Nanobody design against a Nif11 domain-containing protein

The site on this Nif11 domain-containing protein from Bacillota poses a mixed chemical problem: its mostly helical surface sets hydrophobic side chains among lysines and acidic residues. A binder must cover the former while leaving the charges paired or in water. All structures and effects on binding described here are a model's plausible estimates, and none has been measured.

Target sequence: MDIKKSIEELVDKIKNDKELRDNFTKDPVATVEKLLGVDLPEEQINQIVDAIKAKISLDKISSFFQK

Starting nanobody: QVQLVESGGGLVQAGGSLRLSCAASGRGVSTYNMGWFRQAPGKEREIVGAIRSSDGLTYYADSVRGRVTISRDYAQNTVYLQMNSLKPEDTAVYYCAAFQYRRSPSTGRLVTDLYWGQGTQVTVSS

Co-folded model of the target and the binder:
Amino acid sequence: MDIKKSIEELVDKIKNDKELRDNFTKDPVATVEKLLGVDLPEEQINQIVDAIKAKISLDKISSFFQK
Amino acid sequence: QVQLVESGGGLVQAGGSLRLSCAASGRGVSTYNMGWFRQAPGKEREIVGAIRSSDGLTYYADSVRGRVTISRDYAQNTVYLQMNSLKPEDTAVYYCAAFQYRRSPSTGRLVTDLYWGQGTQVTVSS
Repeated sequence: MDIKKSIEELVDKIKNDKELRDNFTKDPVATVEKLLGVDLPEEQINQIVDAIKAKISLDKISSFFQK
Repeated sequence: QVQLVESGGGLVQAGGSLRLSCAASGRGVSTYNMGWFRQAPGKEREIVGAIRSSDGLTYYADSVRGRVTISRDYAQNTVYLQMNSLKPEDTAVYYCAAFQYRRSPSTGRLVTDLYWGQGTQVTVSS
């Protein structure tokens, strides 16, 4: 399984879908588990959630950082 | 690729100052935008600030604005987080991050490449 590719796909989906953004805000673990469709250890799911949150935060400031 | 190692964490009294360092190996602070995140016990990891690789433009979160400064040392391939007027609320593990924006050749969408350090503990006592 390519976890890095999956994270990029999840970030893209959440960024571009209001309902997914709302669900991710309310329950990020449940949202990630549903979108992945696989049974992963809780620690790994939490790491994926943390990576998604960080990337979304950095995307919000991209207007300051892109030419 | 980049590997990041944070240092400089420790115990400091409220009102004090502390400088965190993040040494990069591989591609350096001139290639990647650099950022600092923190995570307090029982809380989610949050951005503290970032510095743009091309010109050094900085961004700071509202919770720390006016109290922190991010700077770089190109010769040592290191980014710093200077923290002043520290409060107990600043107690957290601080993480260095390197990141770049790019367009996916397959989808054309914005992608953020992101690399983490292992973190350094900062504890602010009253």

Numbering is sequential along each chain, not by an antibody scheme. Initially, binder Asn33, Ala50, Arg52, Phe99 and Tyr101 surround target Phe65, while Phe37, Phe99, Tyr101, Thr112 and Leu114 meet target Leu58. Binder Glu44 and Arg109 form salt bridges with target Lys53 and Asp12, respectively. Every swap is in the binder, and each candidate is built from and compared with the baseline, the best design so far.

1. I51Y in CDR2 and D113E in CDR3 are predicted to be tolerated, with no clear change in rank. Position 51 only grazes target Phe65 either way. Glu113 avoids the like-charge approach of Asp113 to target Glu8, and the backbone of binder Leu110 gains a hydrogen bond to target Lys15. These changes bring no net benefit, and neither swap is kept.

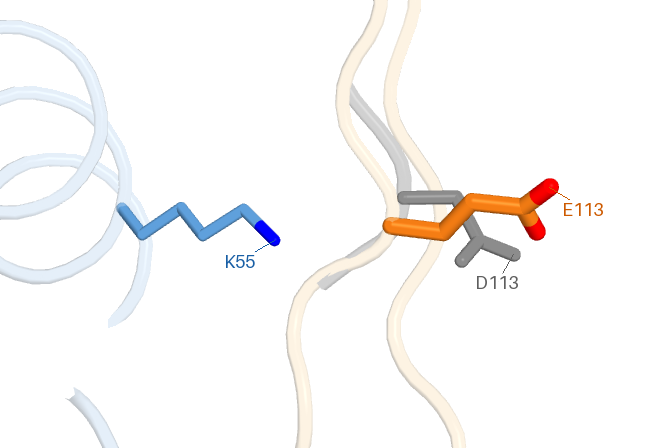
D113E beside target Lys55, with the old side chain gray, the new one orange and target residues blue, as in all close-ups. The close-ups each come from a single predicted structure, whose polar contacts are dashed; the description keeps to bonds found in a majority of the models.

2. With Y59M in CDR2 and Y101F and L110F in CDR3, the candidate ranks lower and cannot be placed reliably on the target. Binder Tyr59 rests on target Ile61 in the baseline, while Leu110 is peripheral. Phe101 lacks the hydroxyl with which Tyr101 can bond to the backbone of target Leu58, a plausible cost that is not isolated here.

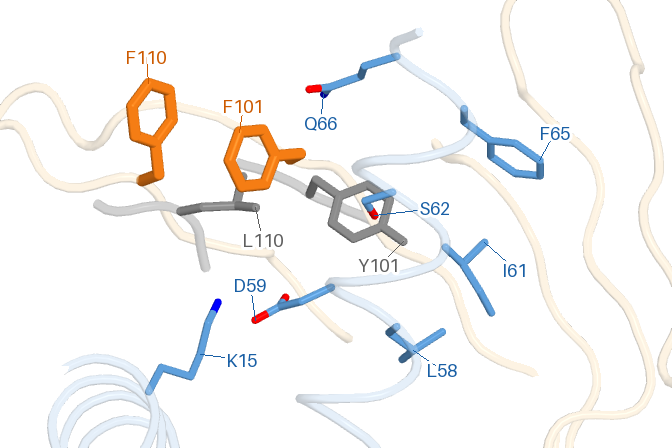
Y101F and L110F near target Lys15, Leu58, Ser62 and Phe65.

3. L57S in CDR2, with V111H and T112V in CDR3, gives a predicted gain and becomes the baseline. His111 keeps the contact with target Glu8 and adds a hydrogen bond to target Asp12, which loses its salt bridge to binder Arg109. Val112 gives up threonine's bond to target Asp59 but retains the backbone bond to target Lys55 and lies against that residue. Binder Ser57 and Arg52 now meet target Phe64. Either the new polar pairing or the added packing could be responsible.

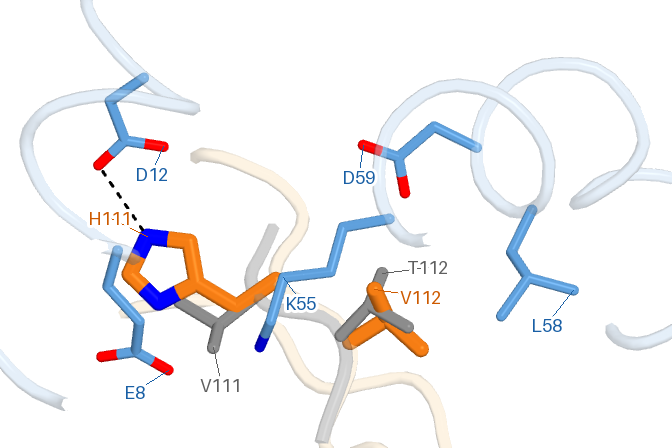
T112V and V111H with target Glu8, Asp12, Lys55, Leu58 and Asp59.

4. Together, S57F, Y101M and V112D are predicted to be strongly damaging. Phe57 touches target Phe64 just as serine does, but Met101 loses tyrosine's hold on target Leu58 and Phe65. Asp112 bonds to target Ser62 while bringing a negative charge close to target Asp59, and binder Arg52 shifts its hydrogen bond from the backbone of target Phe64 to that of Phe65. Lost aromatic packing and charge repulsion probably both contribute.

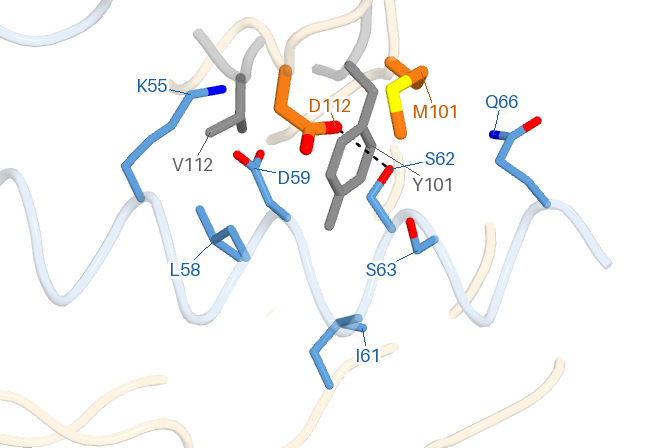
Y101M and V112D among target Lys55, Leu58, Asp59, Ser62 and Gln66.

5. The CDR2 swaps R52N and T58M, joined by Y101K, are expected to hurt. The shorter Asn52 still reaches target Phe65 but loses both packing and hydrogen bonding at target Phe64. Lys101 retains only the contact with target Ser62, and Met58 has no lasting partner. Poorer coverage of the hydrophobic patch is a likely cause.

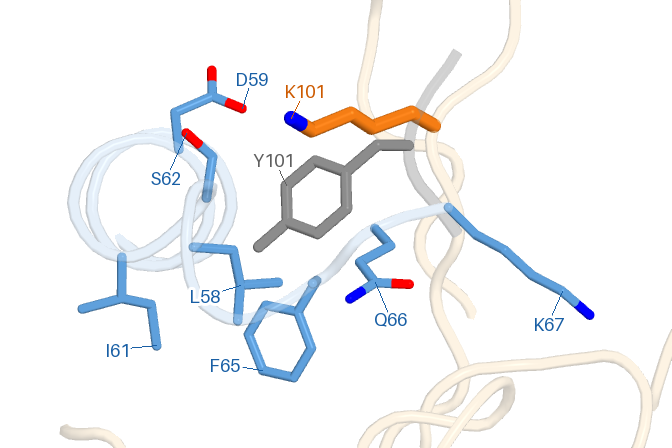
Y101K facing target Leu58, Ser62, Phe65 and Gln66.

6. S54Y alone, in CDR2, ranks about level with the baseline. Tyrosine lies against target Lys67, which serine only brushes. Extra contact with this terminal residue seems to be worth little, and the baseline stays.

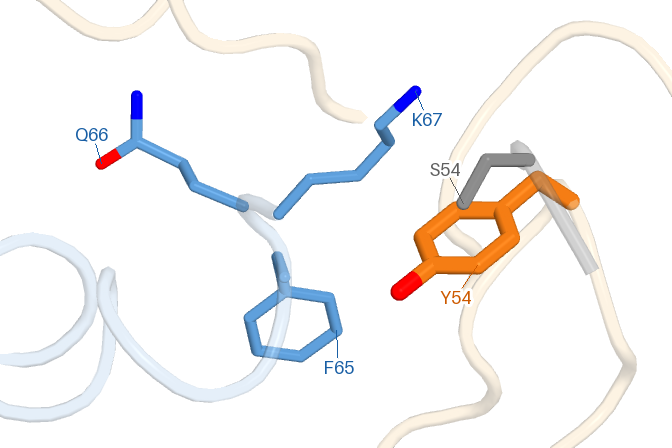
S54Y next to target Phe65, Gln66 and Lys67.

7. In CDR3, T107G, H111I and V112P produce a predicted loss. Ile111 stays against target Glu8 but cannot make histidine's hydrogen bond to target Asp12. Pro112 preserves the backbone bond to target Lys55, and position 107 remains without a partner. Salt bridges appear from binder Arg109 and Asp113 to target Asp12 and Lys55, respectively, but the missing histidine or altered loop flexibility may outweigh them.

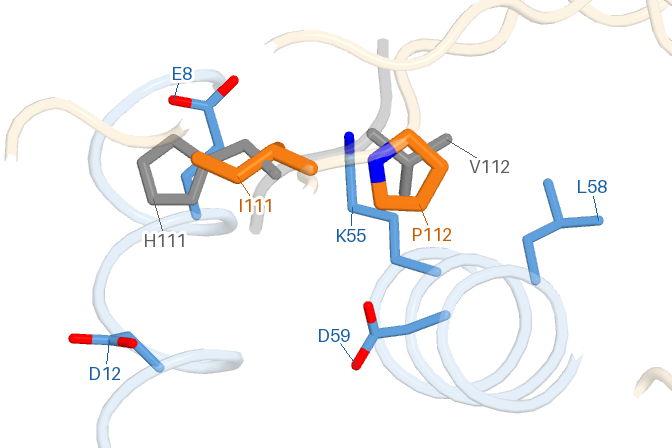
V112P and H111I near target Glu8, Asp12, Lys55 and Leu58.

8. The CDR3 pair F99L and L114F ranks far lower, with no dependable model of the complex. In the baseline, binder Phe99 spans target Leu58 and Phe65, and binder Leu114 also meets Leu58. The swaps merely exchange a ring and a branched chain, which suggests that shape at each position matters beyond overall hydrophobicity.

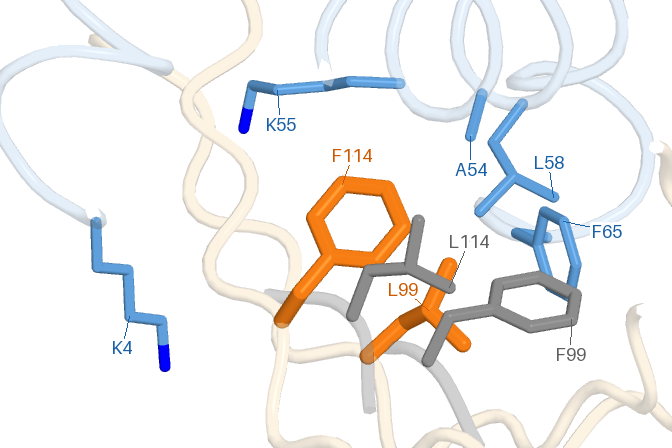
L114F and F99L with target Ala54, Lys55, Leu58 and Phe65.

9. F99R with L110H is predicted to diminish binding sharply, and the binder's placement becomes uncertain. Leu110 only skims the target, so suspicion falls mainly on Arg99, which would put a charge where phenylalanine covers target Leu58 and Phe65.

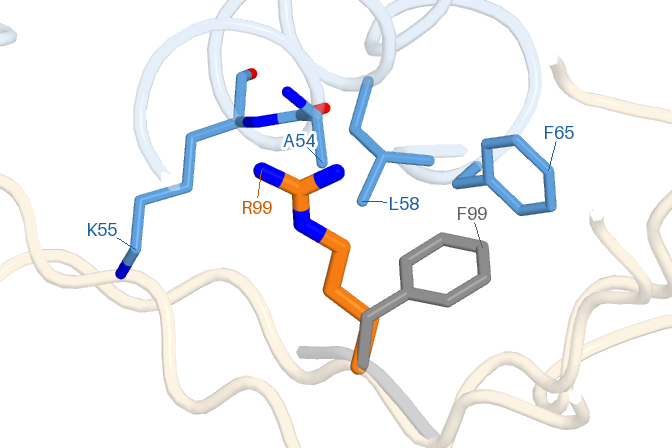
F99R laid onto the earlier design's pose, near target Leu58 and Phe65.

10. R109N, a single CDR3 swap, is predicted to boost binding and is carried forward. In this baseline Arg109 lies against target Asp12 without a salt bridge, whereas Asn109 keeps the contact and adds a hydrogen bond. A short, well-placed amide apparently serves this carboxylate better than a long, flexible cation.

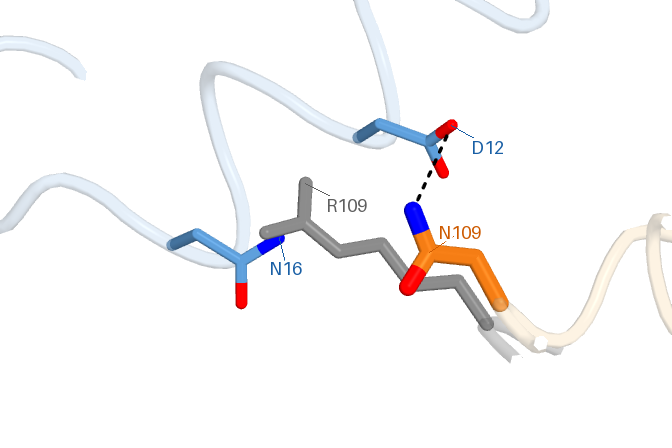
R109N beside target Asp12 and Asn16.

11. Combining I51N, S54Y and Y101W is predicted to be advantageous, and all three enter the baseline. Trp101 covers target Leu58, Ser62 and Phe65, and bonds to target Asp59 in place of the Leu58 backbone. Asn51 has no stable target contact, and Tyr54 again meets target Lys67. Binder Ile47, Tyr59 and Leu114 gain packing, while Ser57 leaves target Phe64. Since S54Y alone is neutral, the indole, a broad ring with its own donor, is an attractive but unproven explanation.

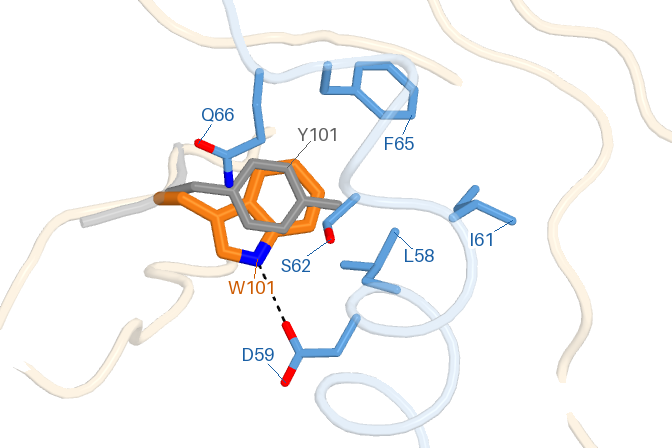
Y101W among target Leu58, Asp59, Ser62 and Phe65.

12. G28T in CDR1 brings a large predicted loss. Neither residue makes a lasting contact with the target, so the contacts do not explain it. Glycine may permit a loop conformation that threonine disfavors.

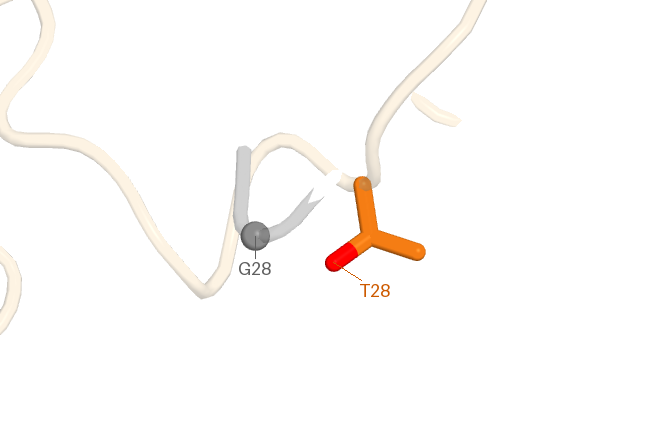
G28T with the old binder laid onto the new pose and no target residue close enough to draw.

13. A50Y and T58M, both in CDR2, are expected to hurt badly, and no reliable binding arrangement emerges. The small binder Ala50 sits directly against target Phe65, so tyrosine may crowd that ring. Thr58 only grazes target Phe64, but T58M also appears in candidate 5 and could share the blame.

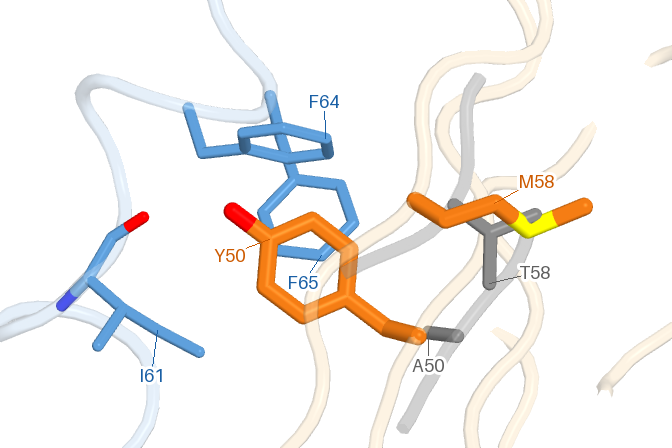
A50Y and T58M laid onto the earlier design's pose, with target Ile61, Phe64 and Phe65.

14. A candidate carrying G28T plus the CDR3 swaps S106D and D113T ranks lower. Positions 28 and 106 stay clear of the target. Thr113 removes the like-charge approach to target Glu8 but also the salt bridge that Asp113 now makes with target Lys4. Packing is lost at target Ile61 and Phe65 and gained at Asp50 and Ala54. G28T, damaging alone, could be enough to account for the result.

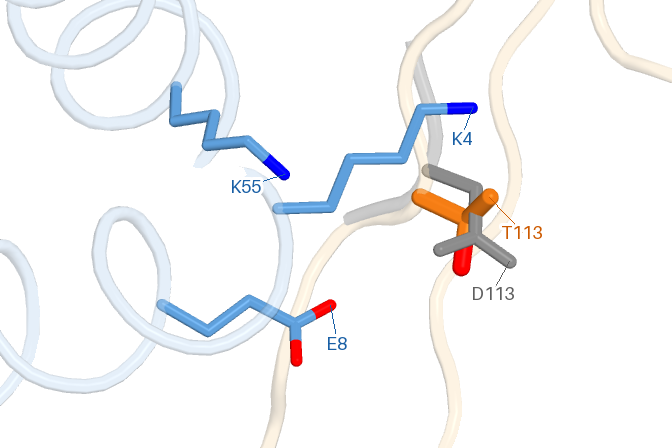
D113T with target Lys4, Glu8 and Lys55.

15. D113E with L114I ranks higher and becomes the baseline. Ile114 keeps leucine's contacts with target Ala54 and Leu58 and adds Lys55, while binder Val112 also reaches Leu58 and binder Tyr59 leaves target Phe65. Glu113 gives up the salt bridge to target Lys4 but avoids target Glu8. D113E brings no gain in candidate 1, which hints at isoleucine's fit, though the backgrounds differ.

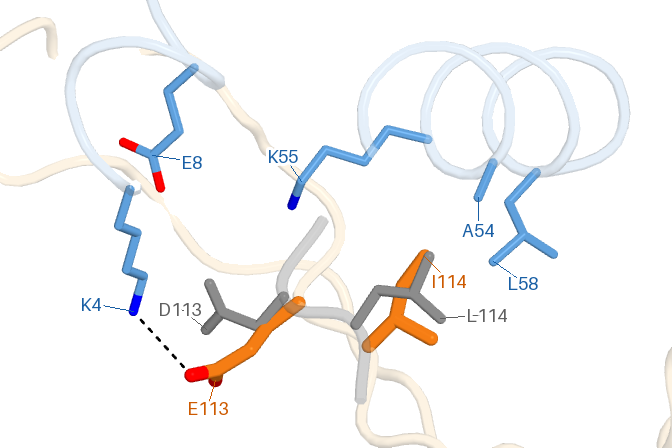
L114I and D113E near target Lys4, Glu8, Ala54, Lys55 and Leu58.

16. R52V, F99P and T107Q together are predicted to be severely damaging, leaving the binding geometry unresolved. Valine cannot reproduce the hydrogen bond from binder Arg52 to the backbone of target Phe64. Proline removes the ring over target Leu58 and Phe65 and may distort CDR3. Thr107, which scarcely reaches target Asp12, seems less important.

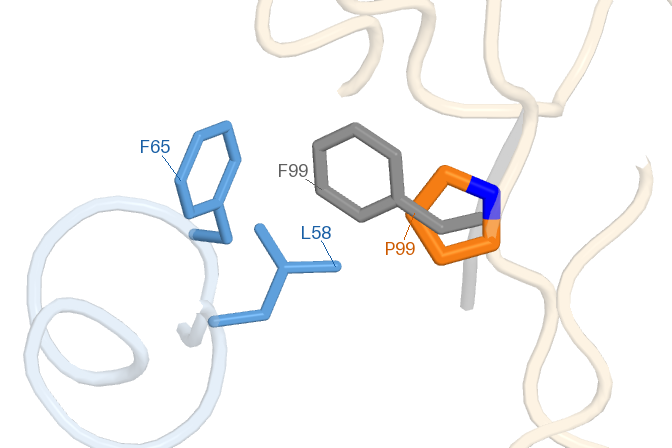
F99P laid onto the earlier design's pose, beside target Leu58 and Phe65.

17. For the CDR3 set S104T, L110F and E113D, the predicted loss is large. Thr104, like serine, only brushes target Glu8, and Phe110 makes a faint new contact with target Gln66. Asp113 regains its salt bridge to target Lys4 but again approaches Glu8, while binder Arg102 comes near the like-charged Lys4. Repulsion may contribute, although these modest changes do not readily explain so large a drop.

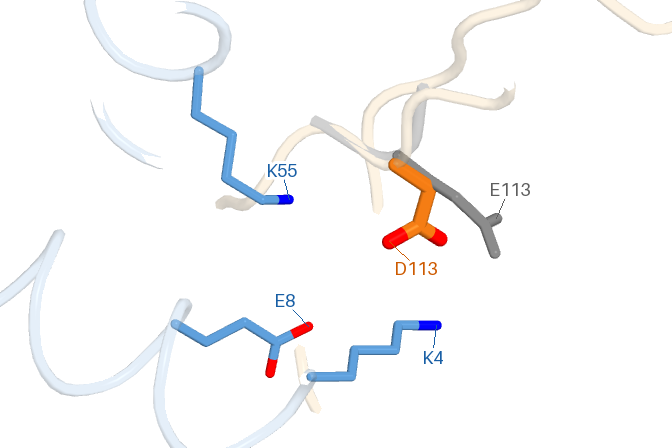
E113D with target Lys4, Glu8 and Lys55.

18. With Y54T, Y59E and F99E, the candidate ranks far lower and has no trustworthy placement. The swaps remove the rings that meet target Lys67, Ile61 with Phe64, and Leu58 with Phe65, respectively. Burying glutamates against the hydrophobic residues would probably cost hydration without supplying a charge partner.

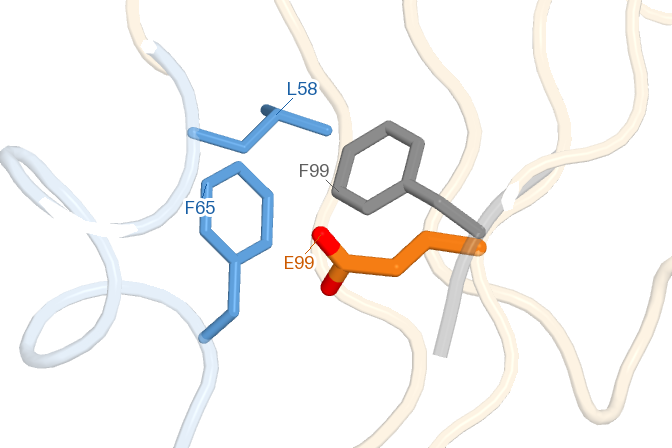
F99E laid onto the earlier design's pose, near target Leu58 and Phe65.

The best design overall is candidate 15, which ranks far higher than the start and has a confidently predicted interface. It carries I51N, S54Y, L57S, Y101W, R109N, V111H, T112V, D113E and L114I.

Final sequence: QVQLVESGGGLVQAGGSLRLSCAASGRGVSTYNMGWFRQAPGKEREIVGANRSYDGSTYYADSVRGRVTISRDYAQNTVYLQMNSLKPEDTAVYYCAAFQWRRSPSTGNLHVEIYWGQGTQVTVSS

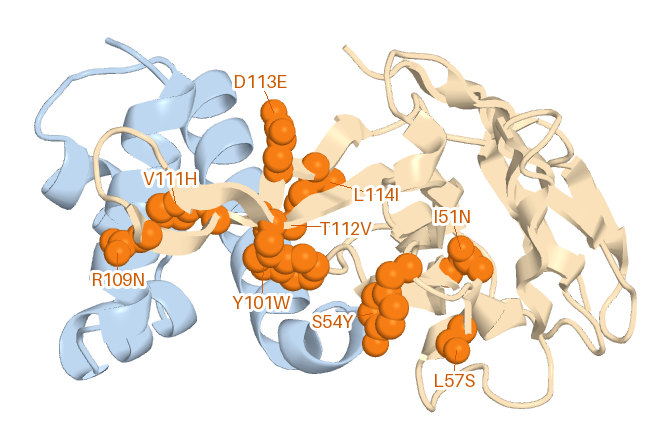
The whole final complex, with the target pale blue, the binder pale orange and side chains that differ from the start shown as orange spheres.

The predictions favor a closely fitted hydrophobic cover over target Leu58 and Phe65. On the binder, that means phenylalanine at 99, an aromatic hydrogen-bond donor such as tryptophan at 101, a small residue at 50, and branched aliphatic side chains at 112 and 114. Binder Asn33 and Phe37 complete this cover, while Arg52 and Tyr59 extend it to target Phe64 and Ile61. At the charged rim, the favored design offers target Asp12 compact donors, Asn109 and His111, pairs binder Glu44 with target Lys53, and has glutamate at 113.

The predictions argue against charge or proline at binder position 99, a flexible chain at 101, bulk at 50, shortening Arg52, and acids placed close to target Glu8 or Asp59. They also favor keeping binder Gly28, although it lies outside the interface. Of these preferences, only Asn109 over arginine and Gly28 over threonine rest on single swaps; the others are inferred from combined swaps and modelled contacts.